# A helical minibinder against an integron-associated effector binding protein

The surface covered by the binder consisted of a largely hydrophobic helix and the strands and loops beside it, where aromatic side chains mingled with polar and charged groups. It belonged to an integron-associated effector binding protein domain-containing protein from a marine sediment metagenome. The binder was a three-helix miniprotein of 67 residues.

Target sequence: MDQIEHEIVNIDNKKMIVGVELANAEKMAGHILYMWVKLCPQLGKIKGAIDPSTLYGIWHQVDENGNHRKYLVGAEVNNIDSIPDGMQSVIISSGKYVKTTVIEHCGWIPKGWQSSGDWTKQNQMKSVLSKPFFEKYNTQQEVTEKYSVELYRPIE

Starting binder sequence: MTEEEKKFIKEFAKQVKELIEYFDKNDDDDDDDDWVKMSKLIFSIFQLFRKYSPEVGEVLVKLLFEN

Co-folded model of the target and the binder:
Amino acid sequence: MDQIEHEIVNIDNKKMIVGVELANAEKMAGHILYMWVKLCPQLGKIKGAIDPSTLYGIWHQVDENGNHRKYLVGAEVNNIDSIPDGMQSVIISSGKYVKTTVIEHCGWIPKGWQSSGDWTKQNQMKSVLSKPFFEKYNTQQEVTEKYSVELYRPIE
Amino acid sequence: MTEEEKKFIKEFAKQVKELIEYFDKNDDDDDDDDWVKMSKLIFSIFQLFRKYSPEVGEVLVKLLFEN
């Protein structure tokens, strides 16, 4: 059942992401579906998109309790000179990450993030809460096949 | 839109609405099966917007947000 894999990777260059954002997303799990429904028909409005087949879900903006309160779904762009009305941008920082690959039947995203945190602690690494945590989706994967999501946890 | 597209989008919107309402009623739900359904619908949304015209996606938005 558990097909969750972890590895340490390095992102050499920051990524600029443009998309739609939800505050207090941690308490609105069903609304994540609405965000993808809102984003996808507007992808053509995002100027400078690098690869529209790759989309990102980004947890950011740490609150006073250490929780990421905002979630953005979007696409990577080569510049943020113009951002469509109703959209925002987030910078994915360069640096080291724990990359966690979640393959179907794994209780998917929440279990993947829990496993990522546990694996990070087990390997005596420290998460960098001030940096965005993000999910990377390959939208070309078919629902009728095995599909995966990559989760990226920033570390020191 | 073709009649096939119209039928598909109505059924898909129903599934999305049902899952959203389920999560709203069970605000602490961490059942693995429910999250597997969520991920399948997310990838189905990707497939829908890749396979069909933008018009189809706009109809889905209207069906979900304009009850």

All structures and outcomes here were computed predictions rather than measurements. In each trial, a script made replacements in the working design, the best so far, and the variant was compared with it.

## The target helix and its polar borders

In trial 1, Q47M/L60T undermined the predicted interaction. Binder Gln47 had hydrogen-bonded to target Glu142, whereas methionine, lacking a side-chain donor, only grazed it. On helix 3, binder Leu60 had rested against target Val37, which the shorter threonine scarcely reached. Either loss could have been responsible.

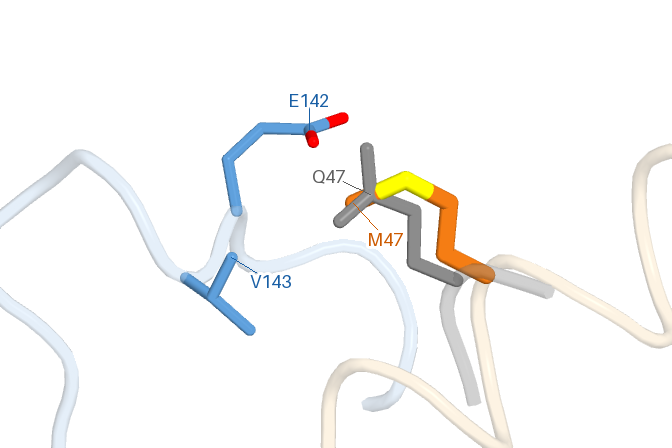
Q47M beside target Glu142 and Val143, with the old side chain gray, the new one orange and target residues blue. Here and below, any dashes link polar atoms that lie close in one sampled model; the text follows the consensus of the predictions, so the two can differ.

Carrying D32S/L64S, the binder of trial 2 was impaired in modelled binding. Binder Asp32 had formed a salt bridge with target Lys111, and binder Leu64 had covered target Val37. Serine, small and uncharged, sustained neither contact.

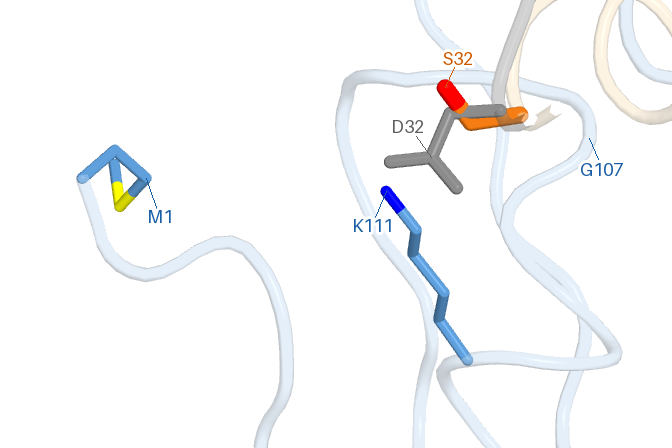
D32S, shown with target Gly107 and Lys111.

Predicted affinity after F23E/I45K/L64N, in trial 3, stood far below that of the working design. The variant could not be placed reliably, leaving its contacts unknown. The original side chains had covered target Ala29, Trp36 and Val37, a nonpolar stretch that probably offered charged and polar groups little compensation for shedding water.

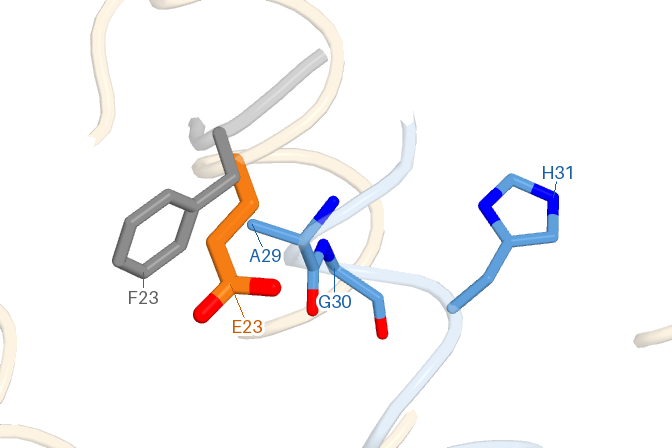
F23E near target Ala29, Gly30 and His31, with the variant superimposed on the earlier design's pose.

The L19F/M38L/F43I mutant of trial 4 was expected to bind about as well as the working design, and was not adopted. Binder Leu38 preserved methionine's contact with target Leu33, while binder Phe19 largely lost its own. Binder Ile43 still met target Tyr147 but exchanged Tyr137, Gln141 and Val149 for Cys106 and Val143. Elsewhere, binder Asp24 gained hydrogen bonds to target His31 and the Gly30 backbone. Gains and losses may have cancelled.

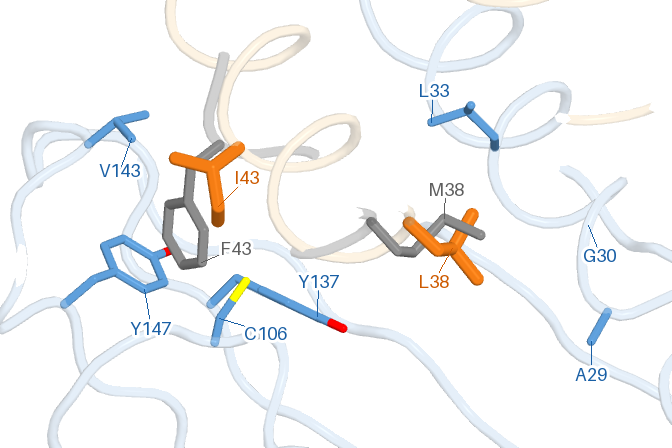
F43I/M38L, shown with target Leu33, Cys106, Tyr137, Val143 and Tyr147.

## The face of binder helix 2

In trial 5, D27E/V36A reinforced the predicted interaction, and both replacements were carried forward. Binder position 27, in a loop, had no lasting target contact in either form. Position 36 merely brushed the target around Gly107 and Trp108, as valine or alanine. Packing shifted elsewhere, but the contacts did not clearly explain the gain.

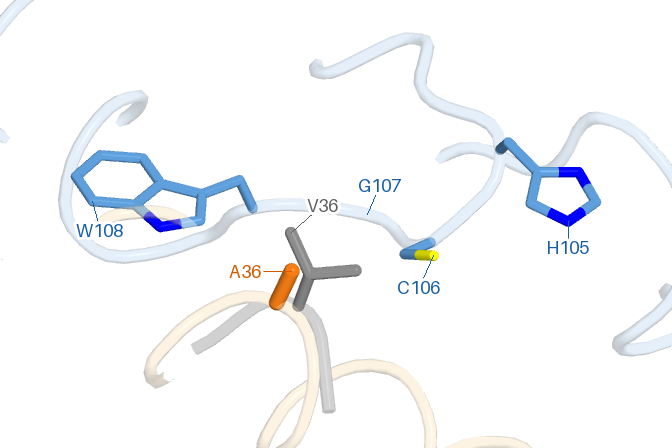
V36A beside target His105, Cys106, Gly107 and Trp108.

With W35F/V61L, in trial 6, the binder was greatly impaired in modelled binding. Binder Trp35 had spanned target Ala29, Trp108 and Pro110, but the smaller phenylalanine retained only Pro110. Binder Leu61 settled against target Lys38 and Pro41, where valine had made little contact. Loss of the broad indole ring seemed the likelier cause, though it was not tested alone.

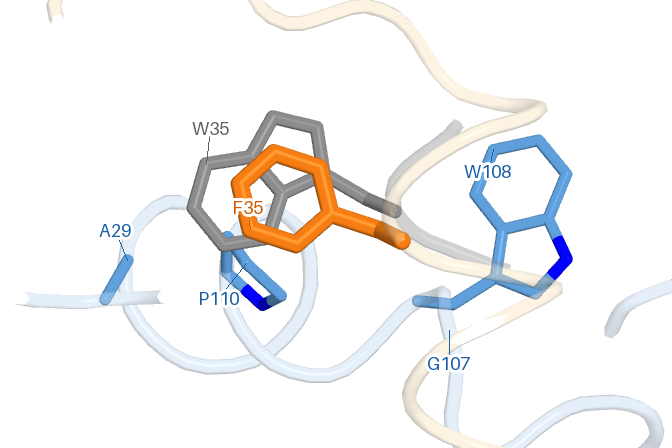
W35F among target Ala29, Trp108 and Pro110.

Computed affinity after R50P/K51R/L64N, in trial 7, fell far below that of the working design. Binder Arg50 had hydrogen-bonded to the target Thr139 backbone and, like binder Lys51, paired with target Glu142. Neither replacement held a contact, although Arg51 remained positive. Proline, which lacks a backbone amide hydrogen, may have distorted the helix as well as removing a charge. Binder Asn64 gained a hydrogen bond to target Tyr34 but gave up Val37.

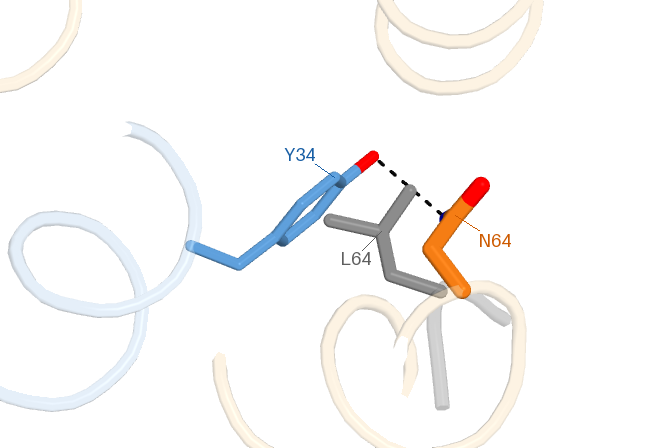
L64N beside target Tyr34, with the old binder superimposed on the new pose.

The V16I/S39D/F46L mutant of trial 8 was predicted to bind more avidly, and became the working design. Binder Ile16 stayed on target Leu33. Binder Asp39 traded serine's hydrogen bond to the target Gly107 backbone for one to the Ile109 backbone, and lay against Cys106, Gly107 and Ile109. A carboxylate is a good acceptor for backbone amides, which may have suited this site. Binder Leu46 kept target Trp36 and Tyr137 while relinquishing Cys40, Leu55 and Thr139, so phenylalanine's wider reach appeared dispensable in this combination.

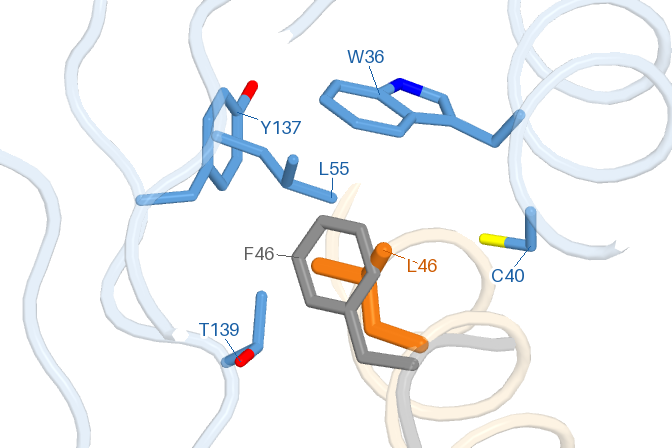
F46L among target Trp36, Cys40, Leu55, Tyr137 and Thr139.

Owing to D39E/F65Q, the modelled interaction in trial 9 was severely undermined. Binder Glu39 extended its hydrogen bonding along the target backbone from Gly107 to Ile109. Binder Gln65, however, offered only a hydrogen bond to target Tyr34, where phenylalanine had covered Tyr34, Val37 and Lys38. Binder Ile20 also lost packing on the target helix. The added polar bonds apparently could not repay the lost nonpolar burial.

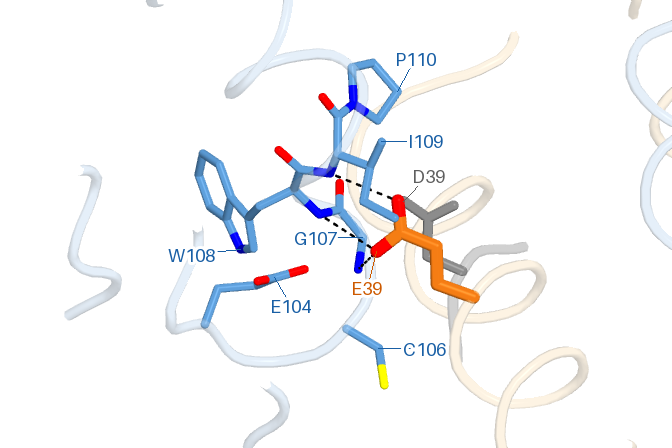
D39E beside target Cys106, Gly107, Trp108 and Ile109.

Carrying F23H/F43Q, the binder of trial 10 was much impaired in predicted binding, and no dependable bound arrangement emerged. Binder Phe23 had lain over target Gly30, and binder Phe43 against target Cys106, Tyr137, Tyr147 and Val149. Making both positions more polar plausibly loosened two separate parts of the interface at once.

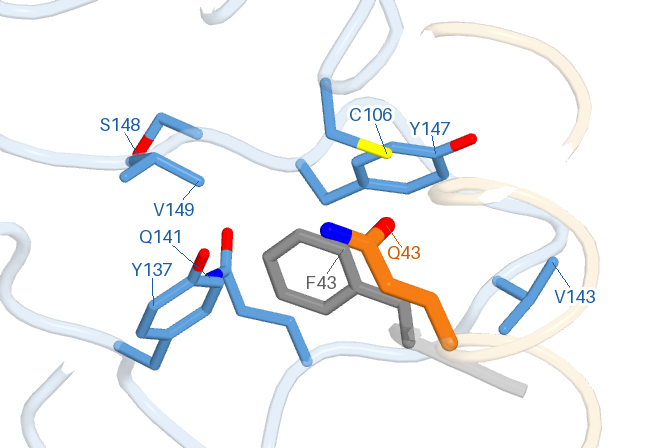
F43Q near target Cys106, Tyr137, Tyr147 and Val149, with the variant superimposed on the earlier design's pose.

Predicted affinity after M38H/Q47S, in trial 11, rose above that of the working design, and the pair was retained. Binder His38 kept methionine's packing on target Gly30 and Leu33, added Ile32, and hydrogen-bonded to the backbone of Ala29 and Gly30. Binder Ser47 lost glutamine's hydrogen bond to the target Val143 backbone. The imidazole, able both to pack and to satisfy backbone groups, was the more plausible source of the gain, although no variant separated the two.

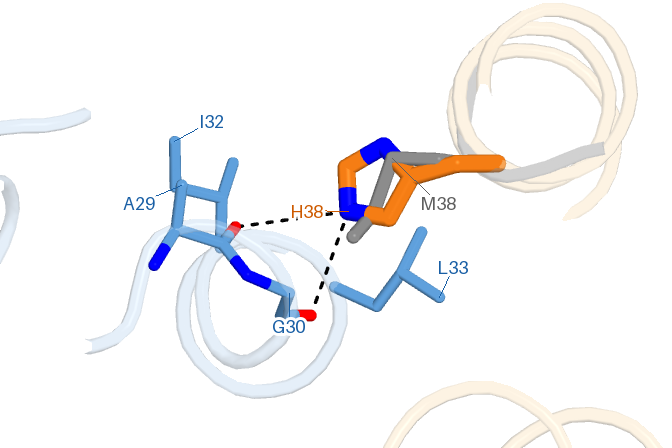
M38H among target Ala29, Gly30, Ile32 and Leu33.

## The flanking helices and the surface from target His31 to Pro41

The L19T/D24L/G57F mutant of trial 12 was expected to bind far less avidly than the working design. Binder Leu24 touched target Lys27 and Gly30 but could not reproduce aspartate's hydrogen bond to His31. Binder Thr19 met target Leu33, and binder Phe57 reached target Val37, Cys40 and Pro41, which glycine had not. Despite these additions, binder Ile16, Ile20 and Phe23 each lost packing, suggesting that helix 1 had shifted.

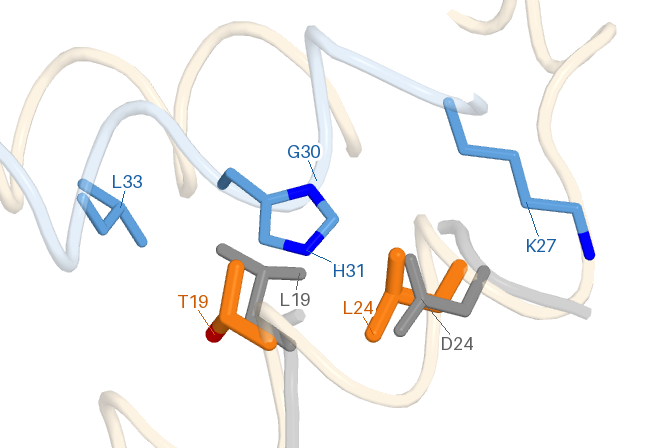
D24L/L19T beside target Lys27, Gly30, His31 and Leu33.

In trial 13, D24L/F43V sharply undermined the computed interaction. The hydrogen bond to target His31 disappeared again, with some packing by binder Ile16 and Ile20. Binder Val43 kept target Tyr147 and gained Val143, but lost Tyr137, perhaps being too short to span the tyrosines.

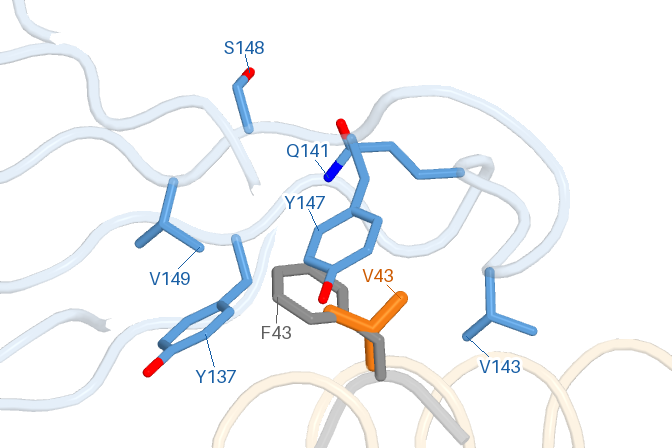
F43V among target Tyr137, Val143 and Tyr147.

Bearing D24L/L64V, the binder of trial 14 was greatly impaired in predicted binding. Binder Val64 retained leucine's partners, target Tyr34 and Val37, whereas binder Leu24 left target His31 for Lys27. This pointed toward position 24, without excluding a cost from the shorter valine.

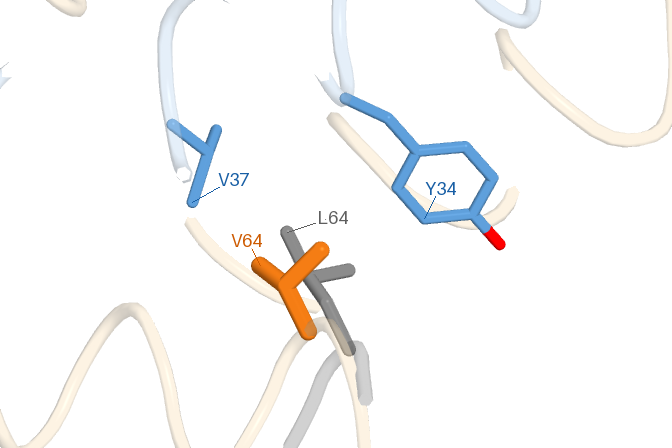
L64V against target Tyr34 and Val37.

Modelled affinity after D24L/D33A/G57F, in trial 15, stood far below that of the working design. Binder position 33 had no persistent partner before or after. Binder Phe57 again covered target Val37, Cys40 and Pro41, but helix 1 lost its bond to target His31 and part of its packing.

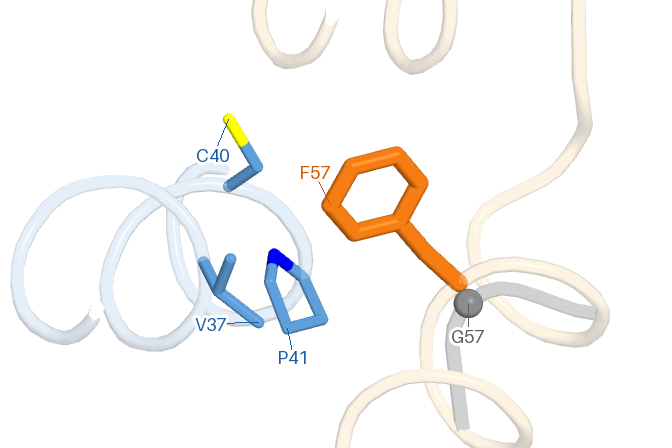
G57F against target Val37, Cys40 and Pro41.

The D24L/G57F mutant of trial 16 was likewise predicted to bind much less avidly, so the changes at binder positions 19 and 33 had not been necessary for a large decline. Binder Leu24 leaned on target Lys27 instead of bonding to His31, and binder Phe57 met target Cys40 and Pro41. Whether the added ring offset or deepened the loss remained unresolved.

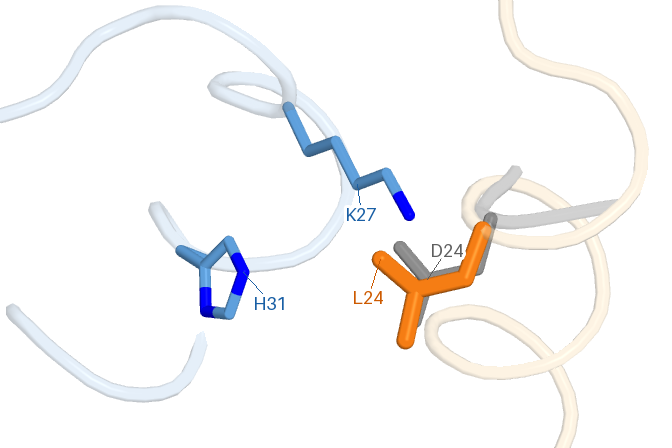
D24L beside target Lys27 and His31.

With D24L/N26D/L64V, in trial 17, the predicted interaction was heavily undermined. Binder Leu24 made a backbone hydrogen bond with target Lys27, but binder Asp26 only skimmed that lysine and formed no salt bridge. Binder Val64 kept its partners. As in every D24L variant, the bond to target His31 vanished along with packing by binder Ile16 and Ile20, suggesting that aspartate helped seat helix 1.

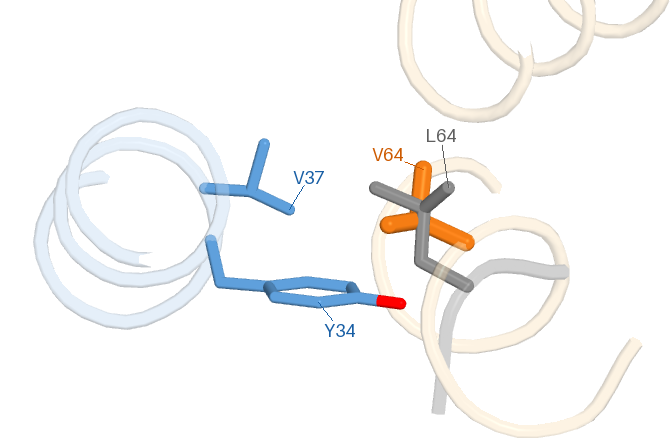
L64V, shown with target Tyr34 and Val37.

Carrying D24Q/D32N/S47N, the binder of trial 18 was impaired in computed binding. Binder Gln24 preserved the hydrogen bond to target His31, possibly explaining a milder decline than with leucine. Some helix 1 packing was still lost, so aspartate's charge or length may also have mattered. Binder Asn32 lost the hydrogen bond and packing that aspartate had by then made with target Trp108. New bonds from binder Asn47 to the target backbone at Gln141 and Val143 did not rescue the variant.

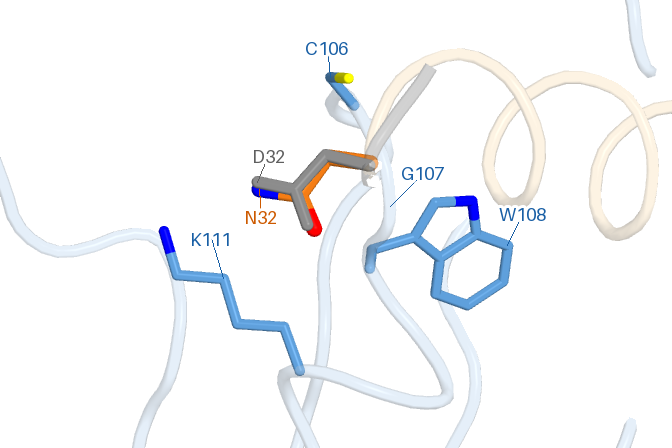
D32N near target Trp108 and Lys111.

Predicted affinity after I20E/F49E/K51A, in trial 19, lay far below that of the working design. Binder Glu20 kept its packing and hydrogen-bonded to the target backbone at Ile32 and Leu33, but binder Asp24 lost its bond to target His31. Binder Glu49 abandoned the nonpolar patch of target Val37, Cys40 and Pro41, and binder Ala51 could not form lysine's salt bridge with target Glu142. Burying a charge at position 20 may have compounded these losses.

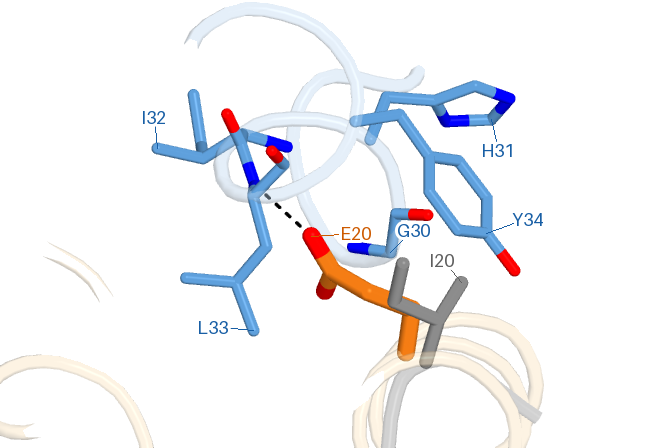
I20E beside target Gly30, His31, Ile32, Leu33 and Tyr34.

## The interface as a whole

The best design came from trial 11. It carried V16I/D27E/V36A/M38H/S39D/F46L/Q47S, had a confidently modelled interface, and was predicted to bind far better than the starting binder.

Final binder sequence: MTEEEKKFIKEFAKQIKELIEYFDKNEDDDDDDDWAKHDKLIFSILSLFRKYSPEVGEVLVKLLFEN

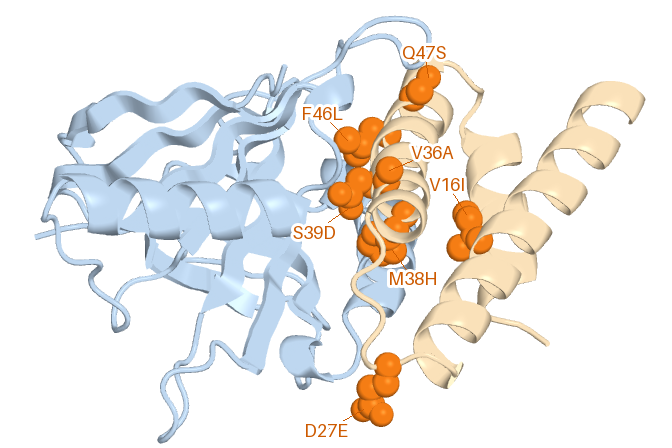
The final complex, with the target pale blue, the binder pale orange and side chains differing from the start as orange spheres.

The predictions favored broad hydrophobic cover for the target helix from Leu33 to Pro41, supplied by binder Ile16, Ile20, Leu41, Ile42, Ile45, Leu46, Phe49, Leu60, Leu64 and Phe65. They also favored large aromatics where separate target segments met: binder Trp35 between target Ala29, Trp108 and Pro110, and binder Phe43 across target Tyr137 and Tyr147.

Around this core, the preferred polar side chains had specific partners. Binder Asp24 and Asp32 bonded to target His31 and Trp108, respectively, binder His38 and Asp39 engaged the target backbone, and the positive binder residues Arg50 and Lys51 paired with target Glu142.

Because replacements always came in groups, each positional preference remained an inference. Taken together, the predictions argued against making the hydrophobic face polar, shrinking binder Trp35, putting proline at binder position 50 or exchanging binder Asp24 for leucine. They favored additions that left the core packing and its polar anchors largely in place.